The target is elongation factor Ts from an Actinomycetes bacterium.

Target sequence: MIDGYSHPPANKLGVLVQVRGGSDEIARKLAMHIAASPATRWIGREDVPEDVVTAEREIYTNSDEVQSKPEQAREKIVEGMLNKRFFAEQVLVDQPWIHETSKSVGEVLGEQGAEVLEFERLQLG

Starting binder: SERRERLERLLRLLESAKGPEAVERLRIIRRYLRRPRPETIQAAFFVFNEDRPPLLLILRVRDSREAVREAERLVREIRRELGGRVRIELELAR

Modelled complex:
Amino acid sequence: MIDGYSHPPANKLGVLVQVRGGSDEIARKLAMHIAASPATRWIGREDVPEDVVTAEREIYTNSDEVQSKPEQAREKIVEGMLNKRFFAEQVLVDQPWIHETSKSVGEVLGEQGAEVLEFERLQLG
Amino acid sequence: SERRERLERLLRLLESAKGPEAVERLRIIRRYLRRPRPETIQAAFFVFNEDRPPLLLILRVRDSREAVREAERLVREIRRELGGRVRIELELAR
């Protein structure tokens, strides 16, 4: 087989992660989680630009699902949708932990005193 | 060159966060990871922990005796060059 020409999208995956605290085992599991989670864009909610959150909230607010509800209930419903459909998908600490999906990544890291400082997914070549 | 540009941005960020020695270790390891046959190393995980320095490198290796032997040779070479600056673990792909 000649180098790379027949398999470019299936090439080696690299994951870089920088952590503070926690055990080696939690750091290993975190790296595996990041590898399995290609939709991740941010580490924490504070890293998401406000205009991105506002735009997403508007989409949910204007949806037929939300508009069919009593006006007093809409804000709470929209925040729930934002949590489930946006934050839990694209923000690392809000994602379900792939090793035990009843917990979020943030909950698991917090139990271990661990913090993610940086991460990146890259193709090794 | 698009992949090269993404890698260079990542290296600059890593240098800013961890210094030039961390960048050097990543460059050296990446050079070694290009040597084995493409399917041997399926993923590499670079874990930089501020509290525990050496770099933790985890290699996901194809589940075959040939791939494991090739990966073990690679690990010995990386350890010879980097010594205690890296800790290397192998895991078999599922």

All structures here are computed, and every effect comes from comparing predicted interfaces, not from measurement.

The starting binder is our first template, the design each mutant must beat. We begin with L33Y, in helix 2, and E91V, in strand 3. L33 makes a backbone hydrogen bond to target K12, and E91 rests on target M32. Against the template, this mutant loses heavily on predicted affinity. Y33 lies against target L124 without the K12 bond, and V91 only grazes M32. Either loss could be responsible, and a new hydrogen bond from binder E50 to target Q18 apparently does not compensate.

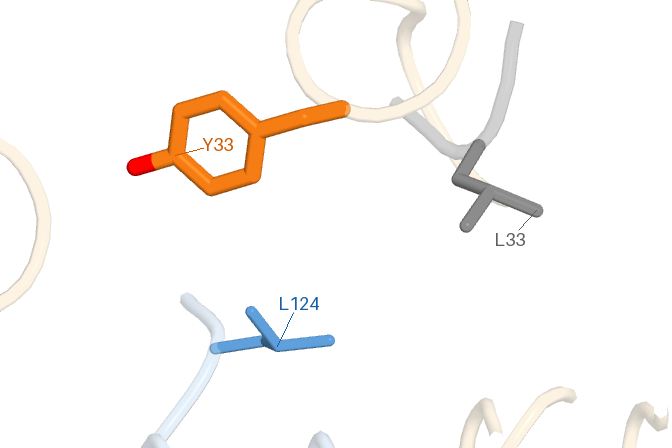
L33Y near target L124, with the old binder laid onto the new pose; the old side chain is gray, the new one orange and the target blue. Each close-up shows one of several predicted models, with close polar atoms joined by dashes; some don't hold up in repeat predictions, and the text doesn't count them.

Consider L7Y, in helix 1, with I58Q, in strand 2. L7 brushes target L122, while I58 lies against target R28 and M32. Relative to the template, predicted affinity is sharply lowered. The model cannot place this binder reliably. Polar glutamine may be a poor partner for methionine, though the bulky tyrosine could also be at fault.

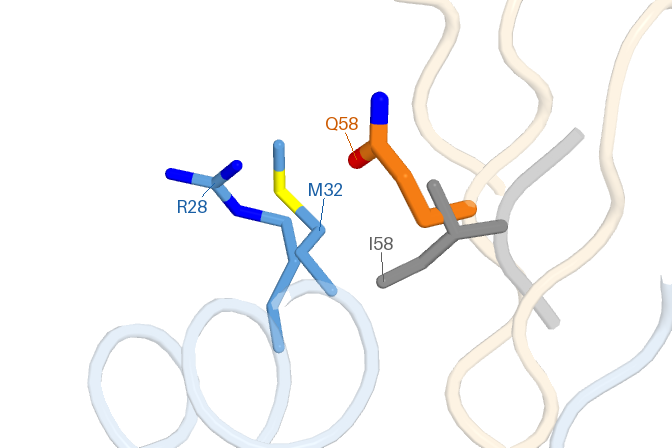
I58Q with target R28 and M32.

Next come K18R, Q42W and E50Y. K18, in helix 1, grazes target Q18, and Q42, in strand 1, pairs its backbone with target L13. Loop residue E50 bonds to the backbone of target V19, forms a salt bridge with R20 and touches L117. Under these mutations, interaction with the target is predicted to be disfavored. R18 finds no stable partner, and W42 lies on target H7, P8 and P9 without the L13 bond. Y50 gains Q18 but gives up the salt bridge, while binder N49 and D51 lose contacts. The aromatic rings may disturb both ends of the strand pairing.

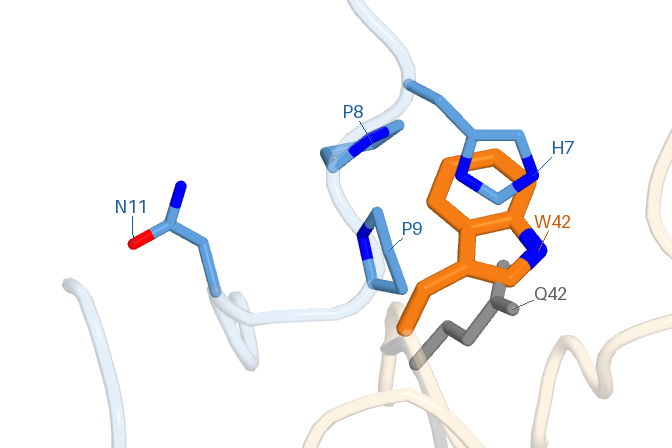
Q42W with target H7, P8, P9 and N11.

Now take V47I and R62Y. V47, in strand 1, touches target V17, and loop residue R62 has no regular partner. This mutant should, by prediction, bind more tightly than the template. I47 keeps V17 and reaches A27, R28 and A31 on the target helix, whereas Y62 only skims target H7 and P9. The extra methyl group plausibly fills a hydrophobic gap, although the two mutations are not separated. Both enter the template.

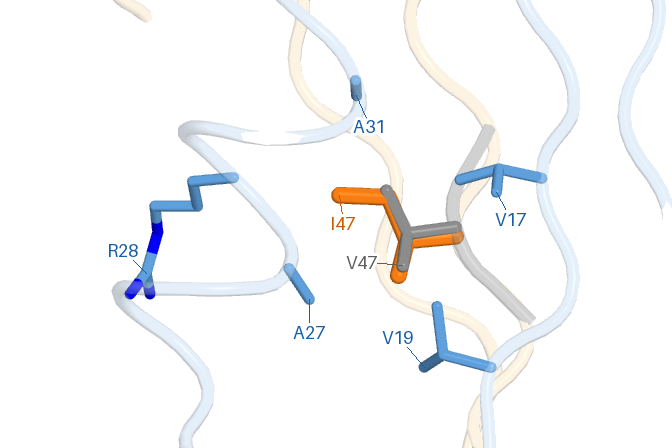
V47I with target V17, V19, A27, R28 and A31.

I41L and A44R alter a loop residue that grazes target K12 and a strand 1 residue whose backbone pairs with target L13 and V15. In this mutant, modelled recognition of the target is far poorer than in the template. No dependable pose emerges. A long, charged arginine may crowd the paired strands, but a role for L41 cannot be excluded.

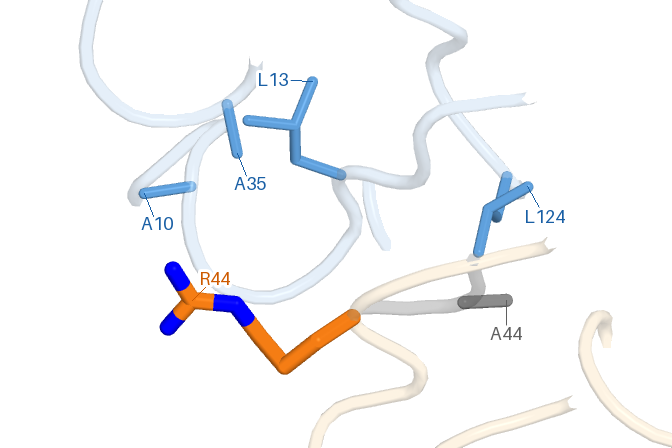
A44R with target A10, L13, A35 and L124.

The next mutant carries R3H, I41R and L56R. R3, in helix 1, and I41 lightly touch target Q123 and K12, respectively, and L56, in strand 2, rests on target R28. Against the template, it loses badly on computed affinity. Its placement is uncertain, so we can only speculate that R56 brings a repelling positive charge up to R28.

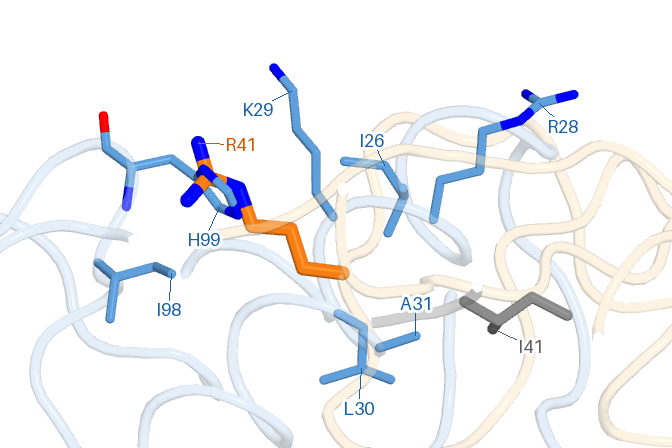
I41R, with the mutant laid onto the template's pose, and target I26, R28, K29, L30, A31, I98 and H99.

Consider L7K, E39W and F48L. L7 brushes target L122, and loop residue E39 touches target P9. F48, in strand 1, pairs its backbone with target V17 and V19 and lies on Q18. Predicted affinity is neither appreciably raised nor lowered. K7 hydrogen-bonds to the backbone of target Q123, W39 has no lasting contact, and L48 keeps the contacts of phenylalanine. Small gains and losses elsewhere may cancel. Position 48 seems not to need a ring, and we keep the template.

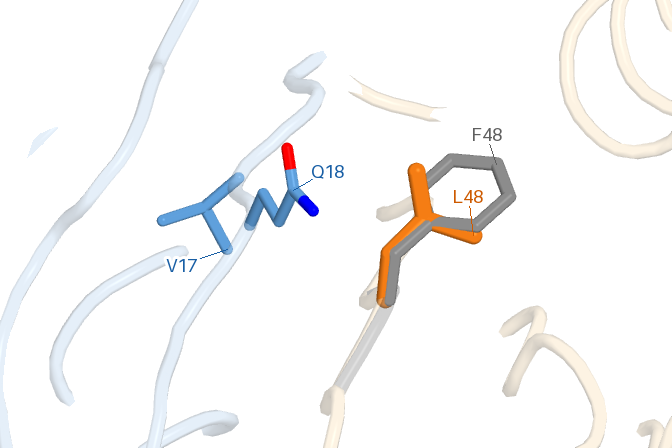
F48L with target V17 and Q18.

We turn to F45W and R52V. F45, in strand 1, sits among target V15, A31, M32 and A35. Loop residue R52 bonds to the backbone of target G22 and forms a salt bridge with D24. Under this pair, interaction is expected to be strongly disfavored. The model settles on no trustworthy complex. Tryptophan may overfill the hydrophobic site, and valine cannot form the salt bridge, so either could explain the result.

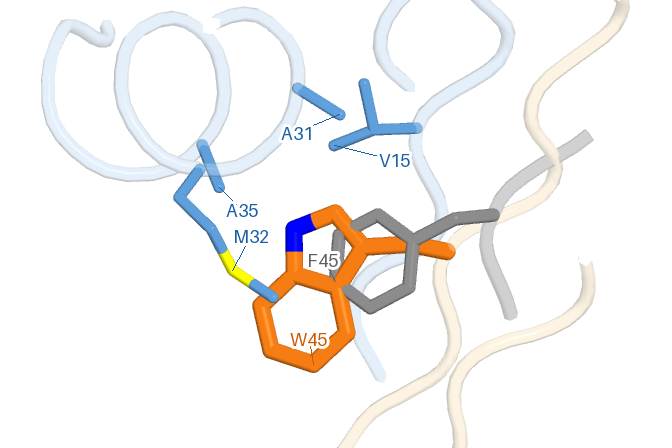
F45W with target V15, A31, M32 and A35.

L7A shortens the side chain beside target L122, and I47Y replaces the one nestled among target V17, A27, R28 and A31. This mutant is predicted to bind far less tightly than the template. Its docking is unreliable. A space that suits isoleucine is probably too small for tyrosine, although A7 may also contribute.

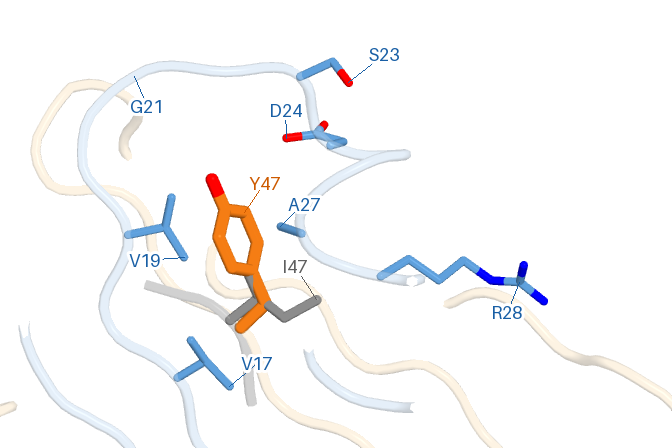
I47Y with target V17, V19, G21, S23, D24, A27 and R28.

Now combine E2D, F46I and E91I. E2, in helix 1, has no steady partner, and E91 now only skims target M32. F46, in strand 1, pairs with the backbone of target V15 and V17 and covers L16. Here, predicted recognition is poorer than in the template. All three new residues keep essentially the old contacts, so these do not explain the decline. Isoleucine may simply cover L16 less fully than a ring.

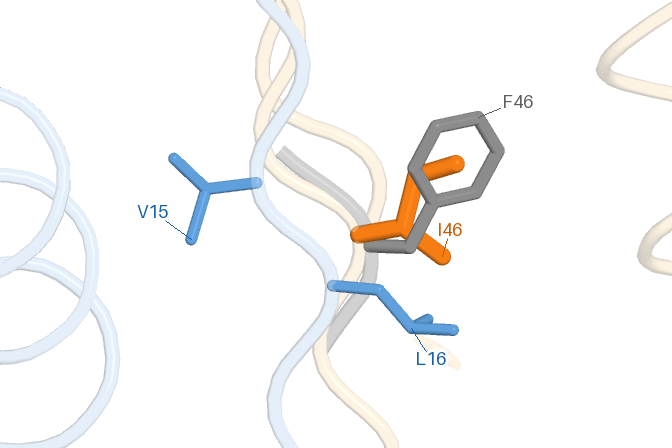
F46I with target V15 and L16.

N49H and E50P change neighbors at the end of strand 1. N49 touches target V19, and E50 holds the V19 backbone, R20 and L117. Against the template, the mutant roughly ties on predicted affinity. H49 still touches V19. Proline, with neither an amide hydrogen nor a charge, loses the backbone bond and salt bridge but lies against R20 and L117, and binder D51 loses its bond to target G21. Packing may offset these losses. The template stays.

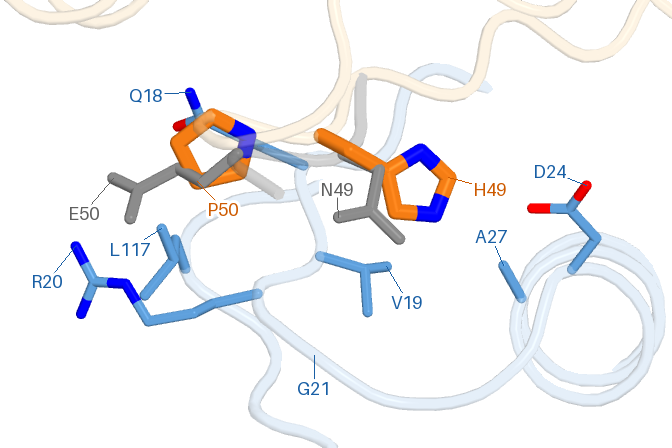
E50P and N49H with target Q18, V19, R20, G21, D24, A27 and L117.

Consider three loop mutations, I41V, R52M and Y62F. I41 grazes target K12, R52 engages target G22 and D24, and Y62 skims target H7 and P9. Relative to the template, computed affinity is greatly lowered. V41 stays near K12, F62 loses its light contacts, and M52 merely brushes D24, while the bond from binder D51 to target G21 disappears. Both mutants lacking R52 fare very poorly, suggesting that its charge anchors this loop, though neither isolates it.

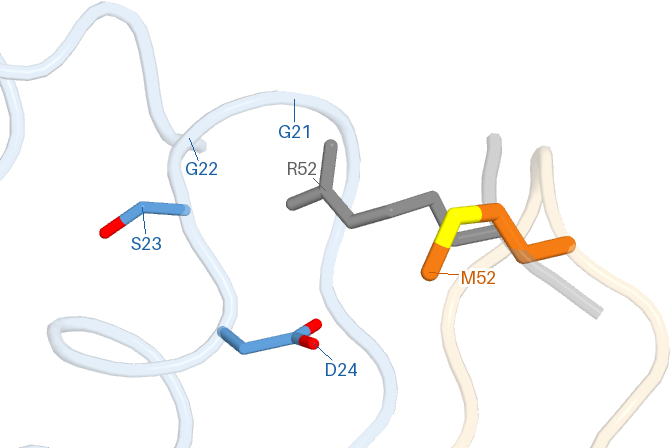
R52M with target G21, G22, S23 and D24.

R6A is now tried with F46I and N49H. R6, in helix 1, rests on target E120, F46 on target L16, and N49 on target V19. Under these mutations, the modelled interaction is disfavored. A6 hardly reaches E120, I46 keeps its strand pairing and L16, and H49 trades V19 for a hydrogen bond to target D24. Since N49H appeared in a tie, suspicion falls on the lost arginine and on F46I, now seen in two weaker mutants.

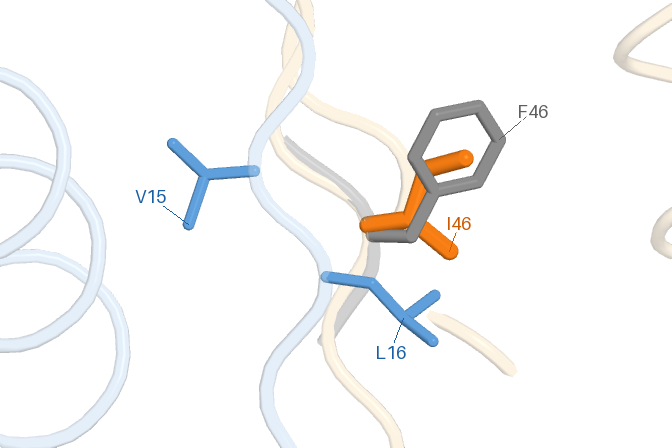
F46I with target V15 and L16.

Next are I47R and Y62L. I47 fills the space beside target V17, A27, R28 and A31, and Y62 lightly touches target H7 and P9. The mutant is expected to bind much less tightly than the template. The model finds no convincing arrangement. Arginine would put a long, charged side chain in a snug hydrophobic site near R28, a likelier cause than the peripheral Y62L.

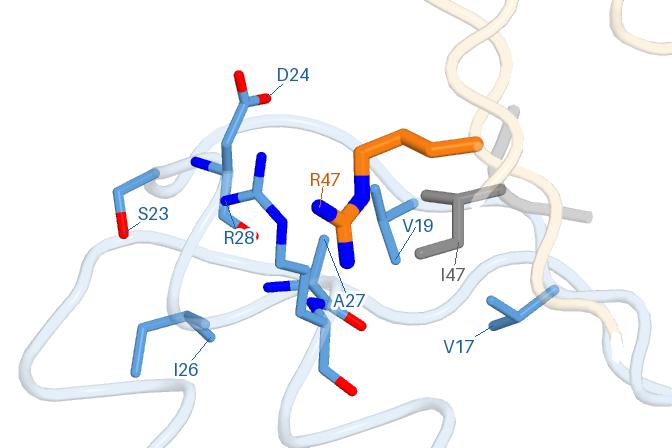
I47R, with the mutant laid onto the template's pose, and target V17, V19, S23, D24, I26, A27 and R28.

Take L10E, F48D and D51G. L10, in helix 1, contacts target L16 and E120, F48 lies on target Q18, and loop residue D51 bonds to the backbone of target G21. In this mutant, predicted recognition is poorer than in the template. E10 only grazes target L122, and G51 loses its bond, as does binder R52 with target G22. D48 keeps the strand pairing and hydrogen-bonds to Q18. An acid at position 10 probably suits neither greasy L16 nor acidic E120, and glycine may loosen the loop.

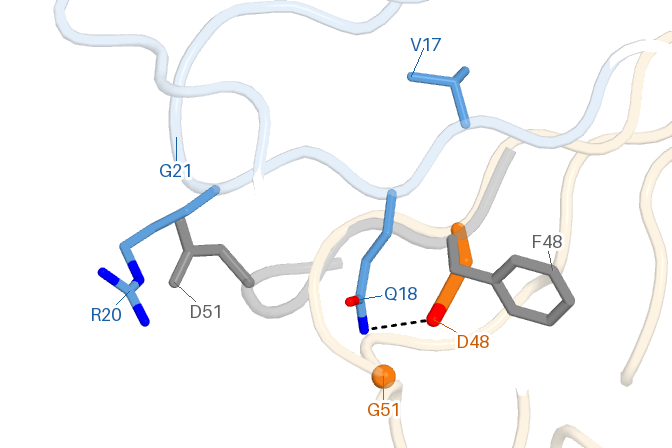
F48D and D51G with target V17, Q18, R20 and G21.

L13R and F48I come next. Binder L13, in helix 1, touches target E118, while F48 pairs with target V17 and V19 and covers Q18. Against the template, this mutant wins on predicted affinity. R13 forms a salt bridge with E118 and lies along target Q18 and L117, despite the like charge of target R20 nearby. I48 preserves the old contacts. Elsewhere, binder E2 gains a salt bridge to target R41, and binder R3 and L10 reach target E120 and F119. Better charge matching along helix 1 is a plausible cause, though strand-favoring isoleucine may help. Both mutations join the template.

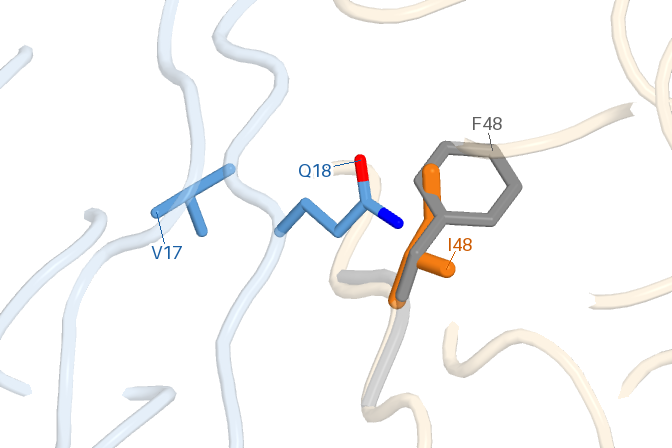
F48I with target V17 and Q18.

Consider L10F, Q42A and P54R. L10 now contacts target L16, E118 and F119, Q42 pairs with target L13, and loop residue P54 has no regular partner. Relative to the template, predicted affinity is raised. F10 keeps the leucine's contacts and adds target V17 and Q18, including a backbone hydrogen bond to Q18. A42 retains the strand pairing, and R54 finds no steady contact. Binder L7 and R34 also settle against target L122 and G125. Broader coverage of the target sheet by the ring is the likeliest reason, though it is not isolated. All three mutations are kept.

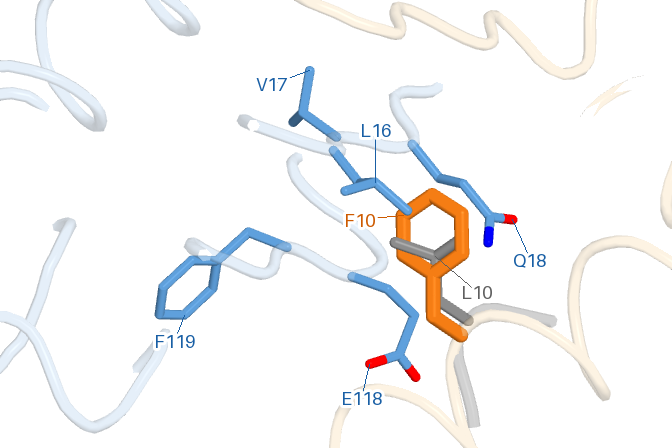
L10F with target L16, V17, Q18, E118 and F119.

This mutant is the best overall. It carries L10F, L13R, Q42A, V47I, F48I, P54R and R62Y, and is predicted, with a confidently modelled interface, to bind far better than the starting binder.

Final binder: SERRERLERFLRRLESAKGPEAVERLRIIRRYLRRPRPETIAAAFFIINEDRPRLLLILRVYDSREAVREAERLVREIRRELGGRVRIELELAR

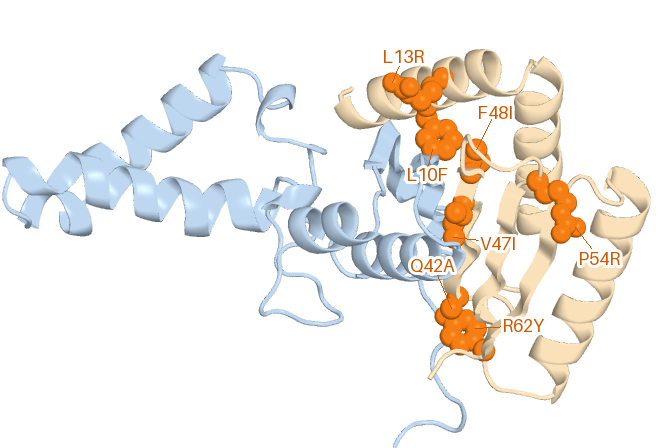
The final complex, with the target pale blue, the binder pale orange and side chains that differ from the start as orange spheres.

For this target, the predictions favor a binder strand, positions 42 to 50, that pairs its backbone with target L13 through V19. Its side chains should fit closely: alanine at 44, phenylalanine at 45 and 46, and isoleucine at 47, between the target's sheet and helix. Position 48 accepts leucine or isoleucine, and 49 and 50 tolerate some change. Helix 1 does best with an aromatic residue at 10 and arginines at 6 and 13, facing target E120 and E118. Beyond the strand, the predictions favor D51 bonded to target G21, R52 paired with target D24, and hydrophobic I58 against target R28.

They disfavor oversized or charged residues at 44, 45 and 47, an acid at 10, a smaller side chain at 46, loss of the charge at 52, and added positive charge near target R28. Because every mutant combines mutations, each of these preferences remains an inference.